Researcher: The target is an exosome subunit from Methanococcus voltae: MVNSIKISTIANATEDEEKVLDAISFFIPDIIDDEDVDLEITETEGCFENPINIFSAKLKNKKAKITYDYIVDMLKQNTKNVEDLKNDLDLRIEKNAIYLRFDKQKAYLNECILSEGDDTVRVLIKFKLFKPSGKEEEVKRLFLERLDSKSVF

The starting binder is a nanobody: QVQLQESGGGLVQAGGSLTLSCAVSGLPVSKLSTGWFRQAPGKEREFVAAISKLFSPTYYTDSVKGRFTISRDNAKNTVFLQMNSLKPEDTAVYYCAAVEEKLGPNAHLEELYDYWGQGTQVTVSS

Folding the sequences together gives this model.
């Protein structure tokens, strides 16, 4: 069961905020209202002491599950995404969570493309698991099952 | 049914300011993306500004950037267009439009909007 989703990206402090928000909002289905999302913008410094903003949108419980189904349905429409995930899913799983990275510029252009680049929208999916051990294998099983399932959206 | 009613139009001198209102009924305005279009006599209707329902990003046509500001007030169930530094070429009928989906860079496309108001006249004299 999906417990929470965090959709985040790092932007130069001078970047157009509306464009950054557009890239994040691409991963959020239309049924989700503003009040369902905890949006935070944090000012800080990057690796080269440059000013950056961290944009973070968090959803919980039922709204997280809906968003999870939306993101999986969207990403699996591109066969390259599915191939990449099936090849390296273990590298994206830690404990009860999956970490996905999408091309930020493609997301701004309404394309859902997995990316290993530097300019990404990061999606952290946390699962609520009742098993004391084997959490990573259970997360992997649940995600692959959903990936192979009929689309909801 | 969702209904949009514009108000606040009128006659104003060039360089002046005017605030248009779009009162929404039938749904909370928080569930709508909302925009303004305008149509001058003998011209096609053109996009002016829009605000998306999710995170409230805003979009403006180039000719109004820096002069016009769109905003939404959920408590009043109303969308506003603040128009400053008005020019004679801003003279038009202004229409409020809305849709239940979030907007993106394509916010200027009329076909995205399902609900339309009747329009309010803005006249800017030189």
């Amino acid at each position: 069961m999906v417990n929470s989703i965090k959709i985040s990206t790092i932007a130069n402090a001078t970047e157009d905020e509306e464009k950054v928000l557009d890239a994040i909002s691409f991963f959020i289905p239309d049924i989700i209202d503003d009040e369902d999302v905890d949006l935070e913008i944090t000012e800080t410094e990057g690796c080269f002491e440059n000013p950056i903003n961290i944009f973070s949108a968090k959803l919980k419980n039922k709204k997280a599950k809906i968003t999870y189904d939306y993101i999986v349905d969207m990403l699996k429409q591109n066969t390259k995404n599915v191939e990449d995930l099936k090849n390296d899913l273990d590298l994206r799983i830690e404990k009860n969570a999956i970490y996905l990275r999408f091309d930020k510029q493609k997301a701004y252009l309404n394309e859902c493309i997995l990316s290993e680049g530097d300019d990404t929208v990061r999606v952290l999916i946390k699962f609520k698991l009742f098993k004391p051990s084997g959490k990573e294998e259970e997360v992997k099983r649940l995600f692959l099952e959903r990936l192979d399932s009929k689309s909801v959206f | 049914q969702v209904q949009l009613q514009e108000s606040g139009g009128g006659l104003v001198q060039a360089g002046g300011s005017l605030t248009l209102s779009c009162a929404v009924s039938g749904l909370p305005v928080s569930k709508l993306s909302t925009g303004w279009f305008r149509q001058a006599p003998g011209k096609e209707r053109e996009f002016v500004a829009a605000i998306s329902k999710l995170f409230s990003p805003t979009y403006y046509t180039d000719s109004v950037k820096g002069r016009f500001t769109i905003s939404r007030d959920n408590a009043k169930n109303t969308v506003f267009l603040q128009m400053n530094s008005l020019k004679p070429e801003d003279t038009a009928v202004y229409y409020c439009a809305a849709v239940e989906e979030k907007l993106g860079p394509n916010a200027h496309l009329e076909e995205l909007y399902d609900y339309w108001g009747q329009g309010t006249q803005v006249t800017v004299s030189s």

Numbering runs sequentially along each chain. Where do they meet?

Modeller: All structures and binding effects here are computed, not measured. The target offers a hydrophobic patch, including Leu21, Ile24, Ile28 and Leu39, amid acidic Glu18, Asp22, Asp30, Asp33 and Asp34. The binder's CDR2 covers the patch, CDR3 stretches from target Asp30 to Tyr108, and CDR1 reaches target Asp33.

Researcher: Do Pro57→Met in CDR2 and Gly104→Arg in CDR3 together weaken the interaction?

Modeller: No, the predicted interaction tightens. Position 57 shifts from target Glu18 to Leu21 and Asp22. Where glycine only grazed target Asp22, arginine forms a salt bridge, also lying against target Phe26 and hydrogen-bonding to Asn110. Either mutation could be responsible, and both enter the parent sequence, the basis for the next comparison.

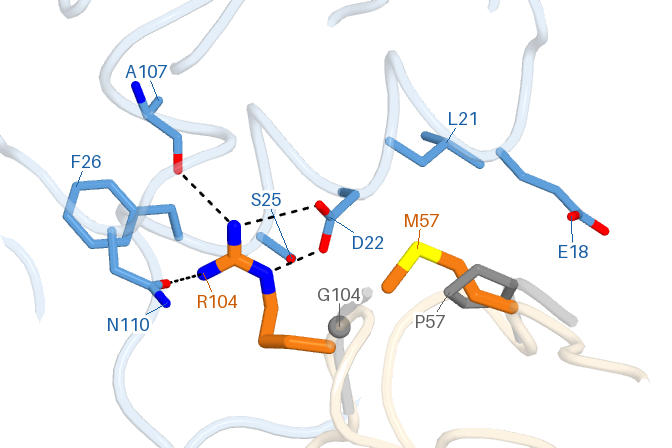
Pro57→Met and Gly104→Arg near target Leu21, Asp22, Phe26 and Asn110, with old side chains gray, new ones orange and target residues blue. The close-ups each come from a single predicted structure, whose polar contacts are dashed; the text goes by what most predictions agree on, which may be fewer bonds.

Researcher: Does Phe55→Leu in CDR2 make the binder stick better?

Modeller: No, it makes predicted binding worse. Leucine still touches target Ser25 and Leu39 but loses Leu21, Ile24, Ile28, Val37 and Ala57. It seems too small to cover the patch.

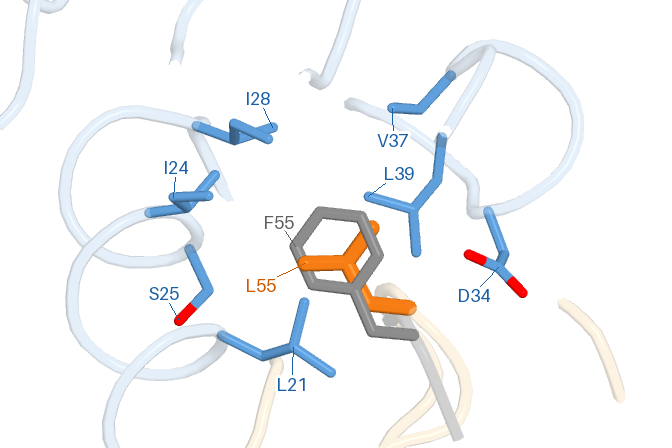
Phe55→Leu near target Leu21, Ile24, Ile28 and Leu39.

Researcher: Arg104→Gly with Asn106→Tyr in CDR3 would impair recognition. True?

Modeller: True, predicted recognition is severely impaired. Arg104 engaged target Asp22, Phe26 and Asn110, while binder Asn106 had no stable partner. Losing arginine is a plausible cause, but the mutations come together and the variant cannot be placed reliably on the target.

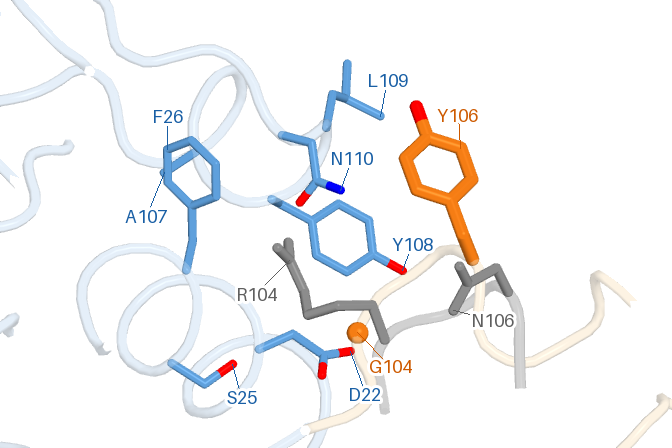
Arg104→Gly and Asn106→Tyr near target Asp22, Phe26 and Asn110.

Researcher: What happens to binding with Lys102→Leu in CDR3?

Modeller: It is predicted to go down. The binder's backbone still bonds to target Asp30, but lysine's salt bridge there disappears, along with its contact with target Ser25 and hydrogen bond to the Ile28 backbone. A long, polar-tipped side chain probably fits better.

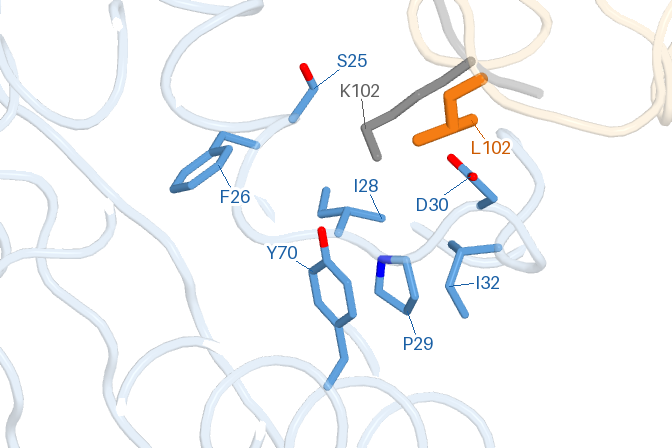
Lys102→Leu near target Ser25, Ile28 and Asp30.

Researcher: Does Glu100→Arg in CDR3 weaken the interaction?

Modeller: No, the modelled interaction is essentially unaffected. Both residues merely brush target Asp30, which may be why reversing the charge matters little. The parent sequence keeps glutamate.

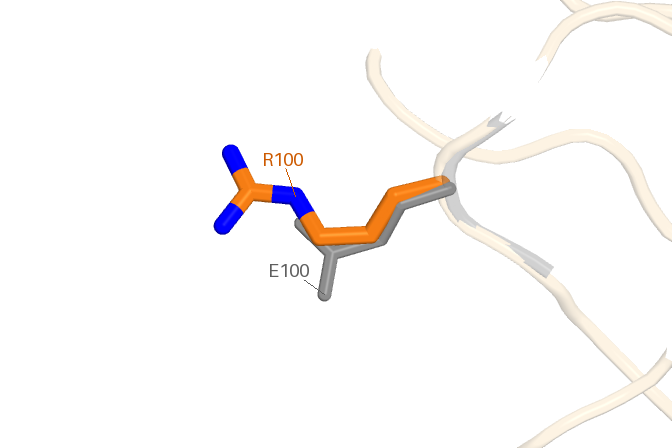
Glu100→Arg, with no target residue close enough to draw.

Researcher: Does Pro105→His in CDR3 give a better grip on the target?

Modeller: Yes, it greatly improves predicted binding and joins the parent sequence. Proline simply rested against target Asp22. Histidine adds a backbone hydrogen bond to that residue, leans on target Tyr108 and bonds to its backbone. Binder Tyr59 and Arg104 also gain hydrogen bonds to target Asp22. Both the polar ring and the backbone NH, which proline lacks, probably help.

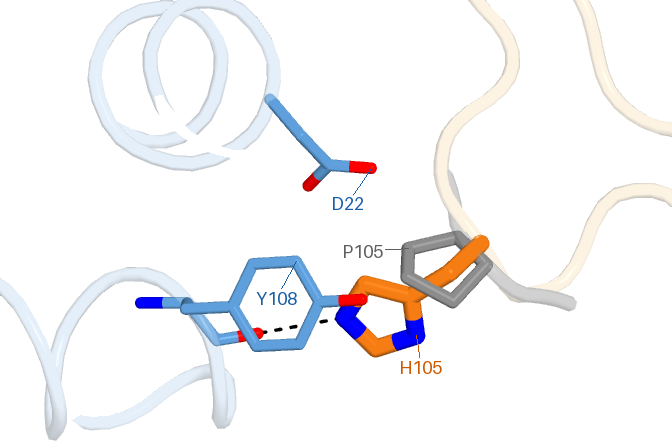
Pro105→His near target Asp22 and Tyr108.

Researcher: Arg104→Pro would impair recognition. True?

Modeller: True, computed recognition suffers badly. Arginine's network, now including target Asp22, Ser25, Phe26, Ala107, Tyr108 and Asn110, gives way to no lasting contact. Binder His105 also loses its backbone bond to target Asp22. This supports a major role for arginine, though proline may additionally distort the loop.

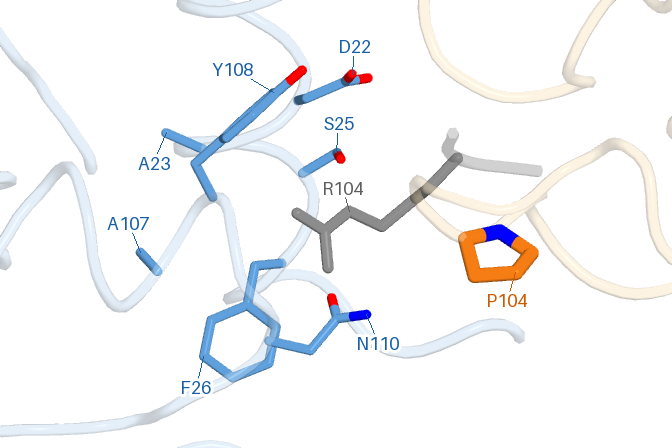
Arg104→Pro near target Asp22, Phe26, Tyr108 and Asn110.

Researcher: What happens to binding with Leu54→Tyr in CDR2?

Modeller: It is expected to fall sharply. Leucine sits against target Ser25 and Ile28. Tyrosine leaves Ser25, reaches target Ile32 and Asp34, and bonds to the backbones of Pro29 and Ile32. Binder Lys53 loses its salt bridge to target Asp33, and binder Arg104 its bond to target Ser25. The larger ring may shift the fit, but the contacts do not clearly explain so large a drop.

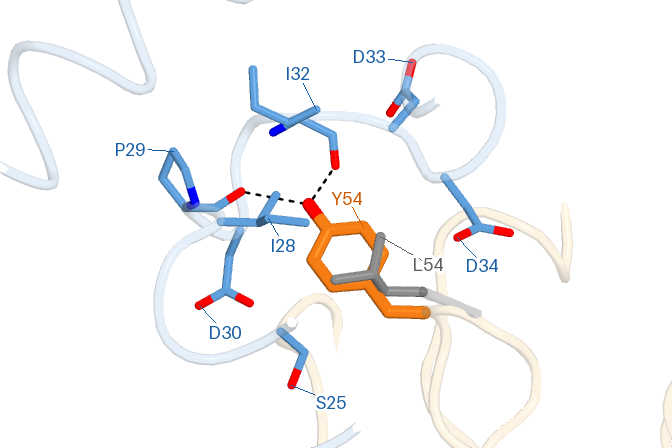
Leu54→Tyr near target Ser25, Ile28, Pro29 and Ile32.

Researcher: Do Lys31→Gly in CDR1 and Thr58→Pro in CDR2 weaken the interaction?

Modeller: Yes, they weaken the predicted interaction. Glycine gives up lysine's salt bridge with target Asp33. Proline touches target Glu18 but lacks threonine's backbone and side-chain hydrogen bonds to it. This trial cannot separate those losses.

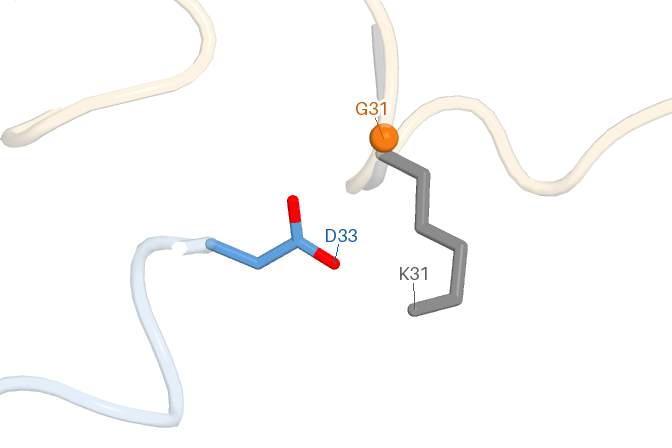
Lys31→Gly near target Asp33.

Researcher: Does Thr58→Ile alone make the binder stick better?

Modeller: No, predicted binding stays roughly where it was, and threonine remains. The backbone bond to target Glu18 survives while the side-chain bond goes, suggesting that the hydroxyl is dispensable.

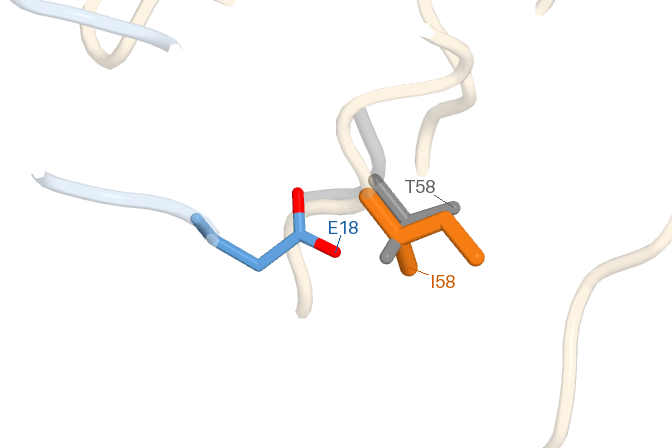
Thr58→Ile near target Glu18.

Researcher: Glu101→Lys in CDR3 would impair recognition. True?

Modeller: Not true; predicted recognition improves, and the parent sequence takes up Lys101. Both residues lie against target Asp30, but glutamate put negative charge beside negative charge. Relieving that repulsion probably explains the gain, since Lys101 forms no salt bridge, and binder Lys53 and Lys102 even lose theirs.

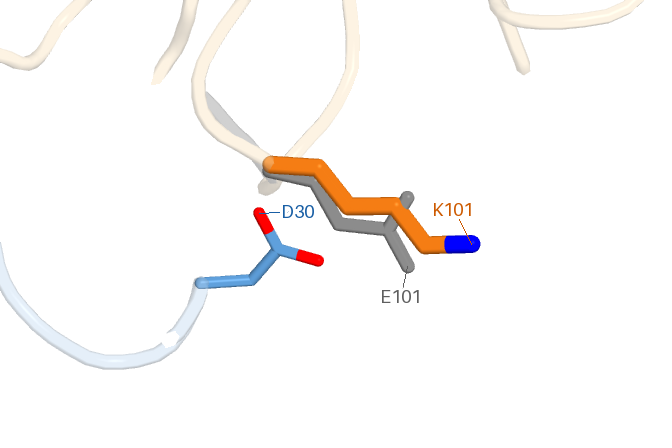
Glu101→Lys near target Asp30.

Researcher: What happens to binding with Leu54→Met plus Phe55→Tyr?

Modeller: It is predicted to drop steeply. Methionine preserves leucine's contacts with target Ser25 and Ile28. Tyrosine keeps target Leu39 and settles against Asp34 and Val37, abandoning Leu21, Ile24, Ser25, Ile28 and Ala57. Its hydroxyl may be unwelcome in the hydrophobic patch, although methionine could share the blame.

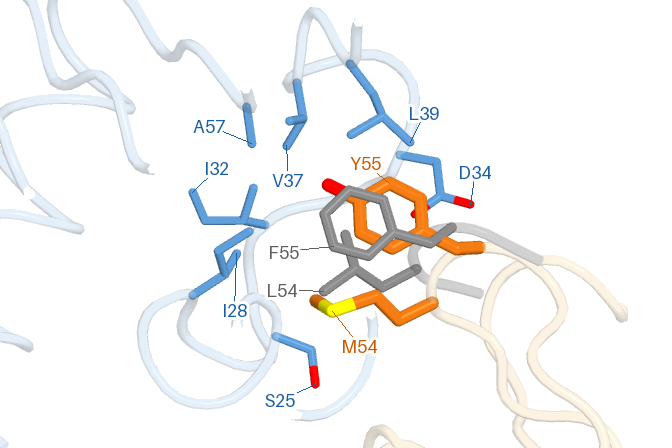
Leu54→Met and Phe55→Tyr near target Ile28, Asp34, Val37 and Leu39.

Researcher: Does Ser56→Gly in CDR2 weaken the interaction?

Modeller: No, the computed interaction hardly changes, and serine stays. Serine only skims target Asp34, and glycine skims target Glu18 and Asp34, so this side chain appears to contribute little.

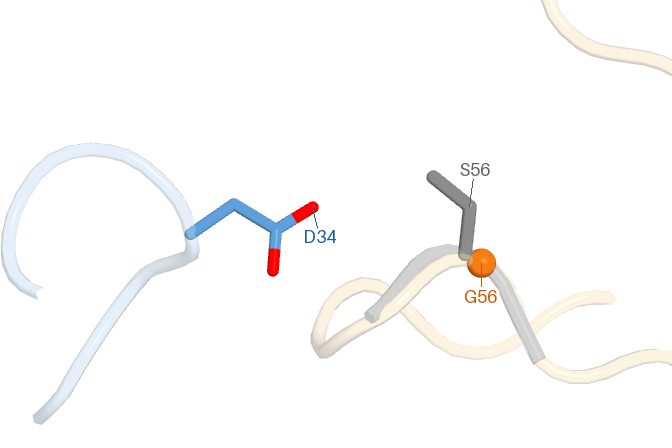
Ser56→Gly near target Asp34.

Researcher: Does Phe55→Leu with His105→Gln make the binder hold on better?

Modeller: No, modelled binding gets worse. Leucine loses target Ile24, Ile28 and Ala57. Glutamine retains side-chain hydrogen bonds to target Asp22 and the Tyr108 backbone, but loses histidine's packing and backbone bond with Asp22. Phe55→Leu was already unfavorable alone, so glutamine's own effect is unclear.

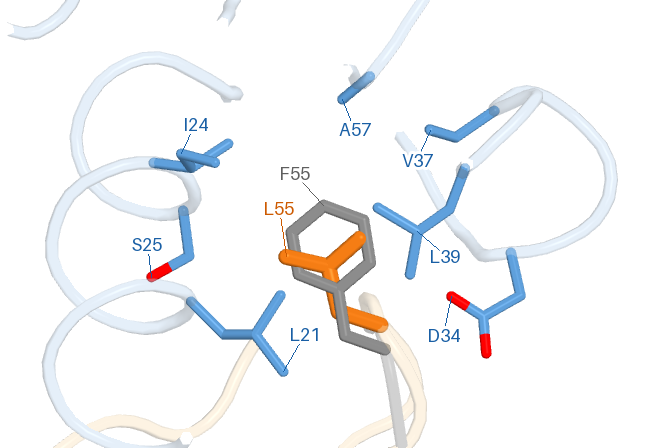
Phe55→Leu near target Leu21, Ile24, Leu39 and Ala57.

Researcher: Glu100→Pro would impair recognition. True?

Modeller: Not true; predicted recognition stays steady. Like glutamate, proline makes only glancing contact with target Asp30, consistent with a peripheral position. The mutation is not kept.

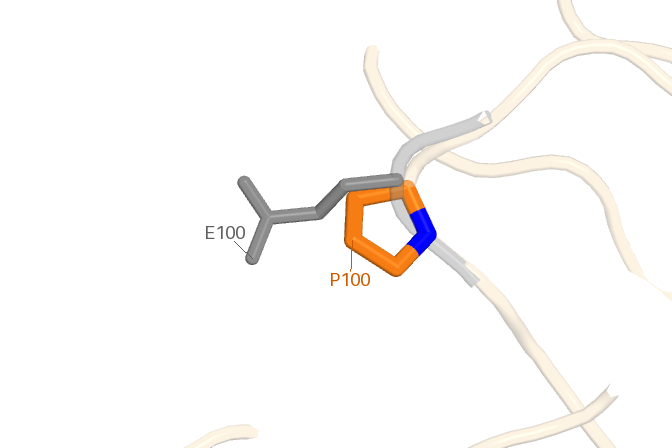
Glu100→Pro, with no target residue near enough to show.

Researcher: Which design comes out best overall?

Modeller: The one carrying Pro57→Met, Glu101→Lys, Gly104→Arg and Pro105→His. Its interface is confidently modelled, and it is predicted to bind far better than the start.

Its sequence is: QVQLQESGGGLVQAGGSLTLSCAVSGLPVSKLSTGWFRQAPGKEREFVAAISKLFSMTYYTDSVKGRFTISRDNAKNTVFLQMNSLKPEDTAVYYCAAVEKKLRHNAHLEELYDYWGQGTQVTVSS

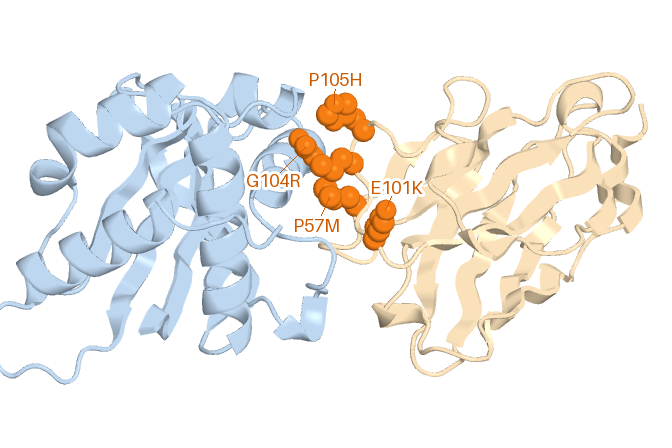
The final complex, with the target pale blue, the binder pale orange and side chains that differ from the start as orange spheres.

Researcher: What does this target want from a binder?

Modeller: In CDR2, the predictions favor closely fitting hydrophobic side chains: Phe55 across the patch and Leu54 against target Ser25 and Ile28. In CDR3, they favor a long, positive hydrogen-bond donor, Arg104, and a polar residue with a free backbone NH, His105, both engaging target Asp22 and Tyr108. Near target Asp30, they prefer lysines at binder positions 101 and 102. Binder Met57 and Lys31 also make contacts, but their individual value is unresolved, while positions 56, 58 and 100 tolerate the single mutations tried.

The predictions argue against leucine at binder position 55 or 102, tyrosine at 54 and possibly 55, proline at 104 or 105, and negative charge at 101.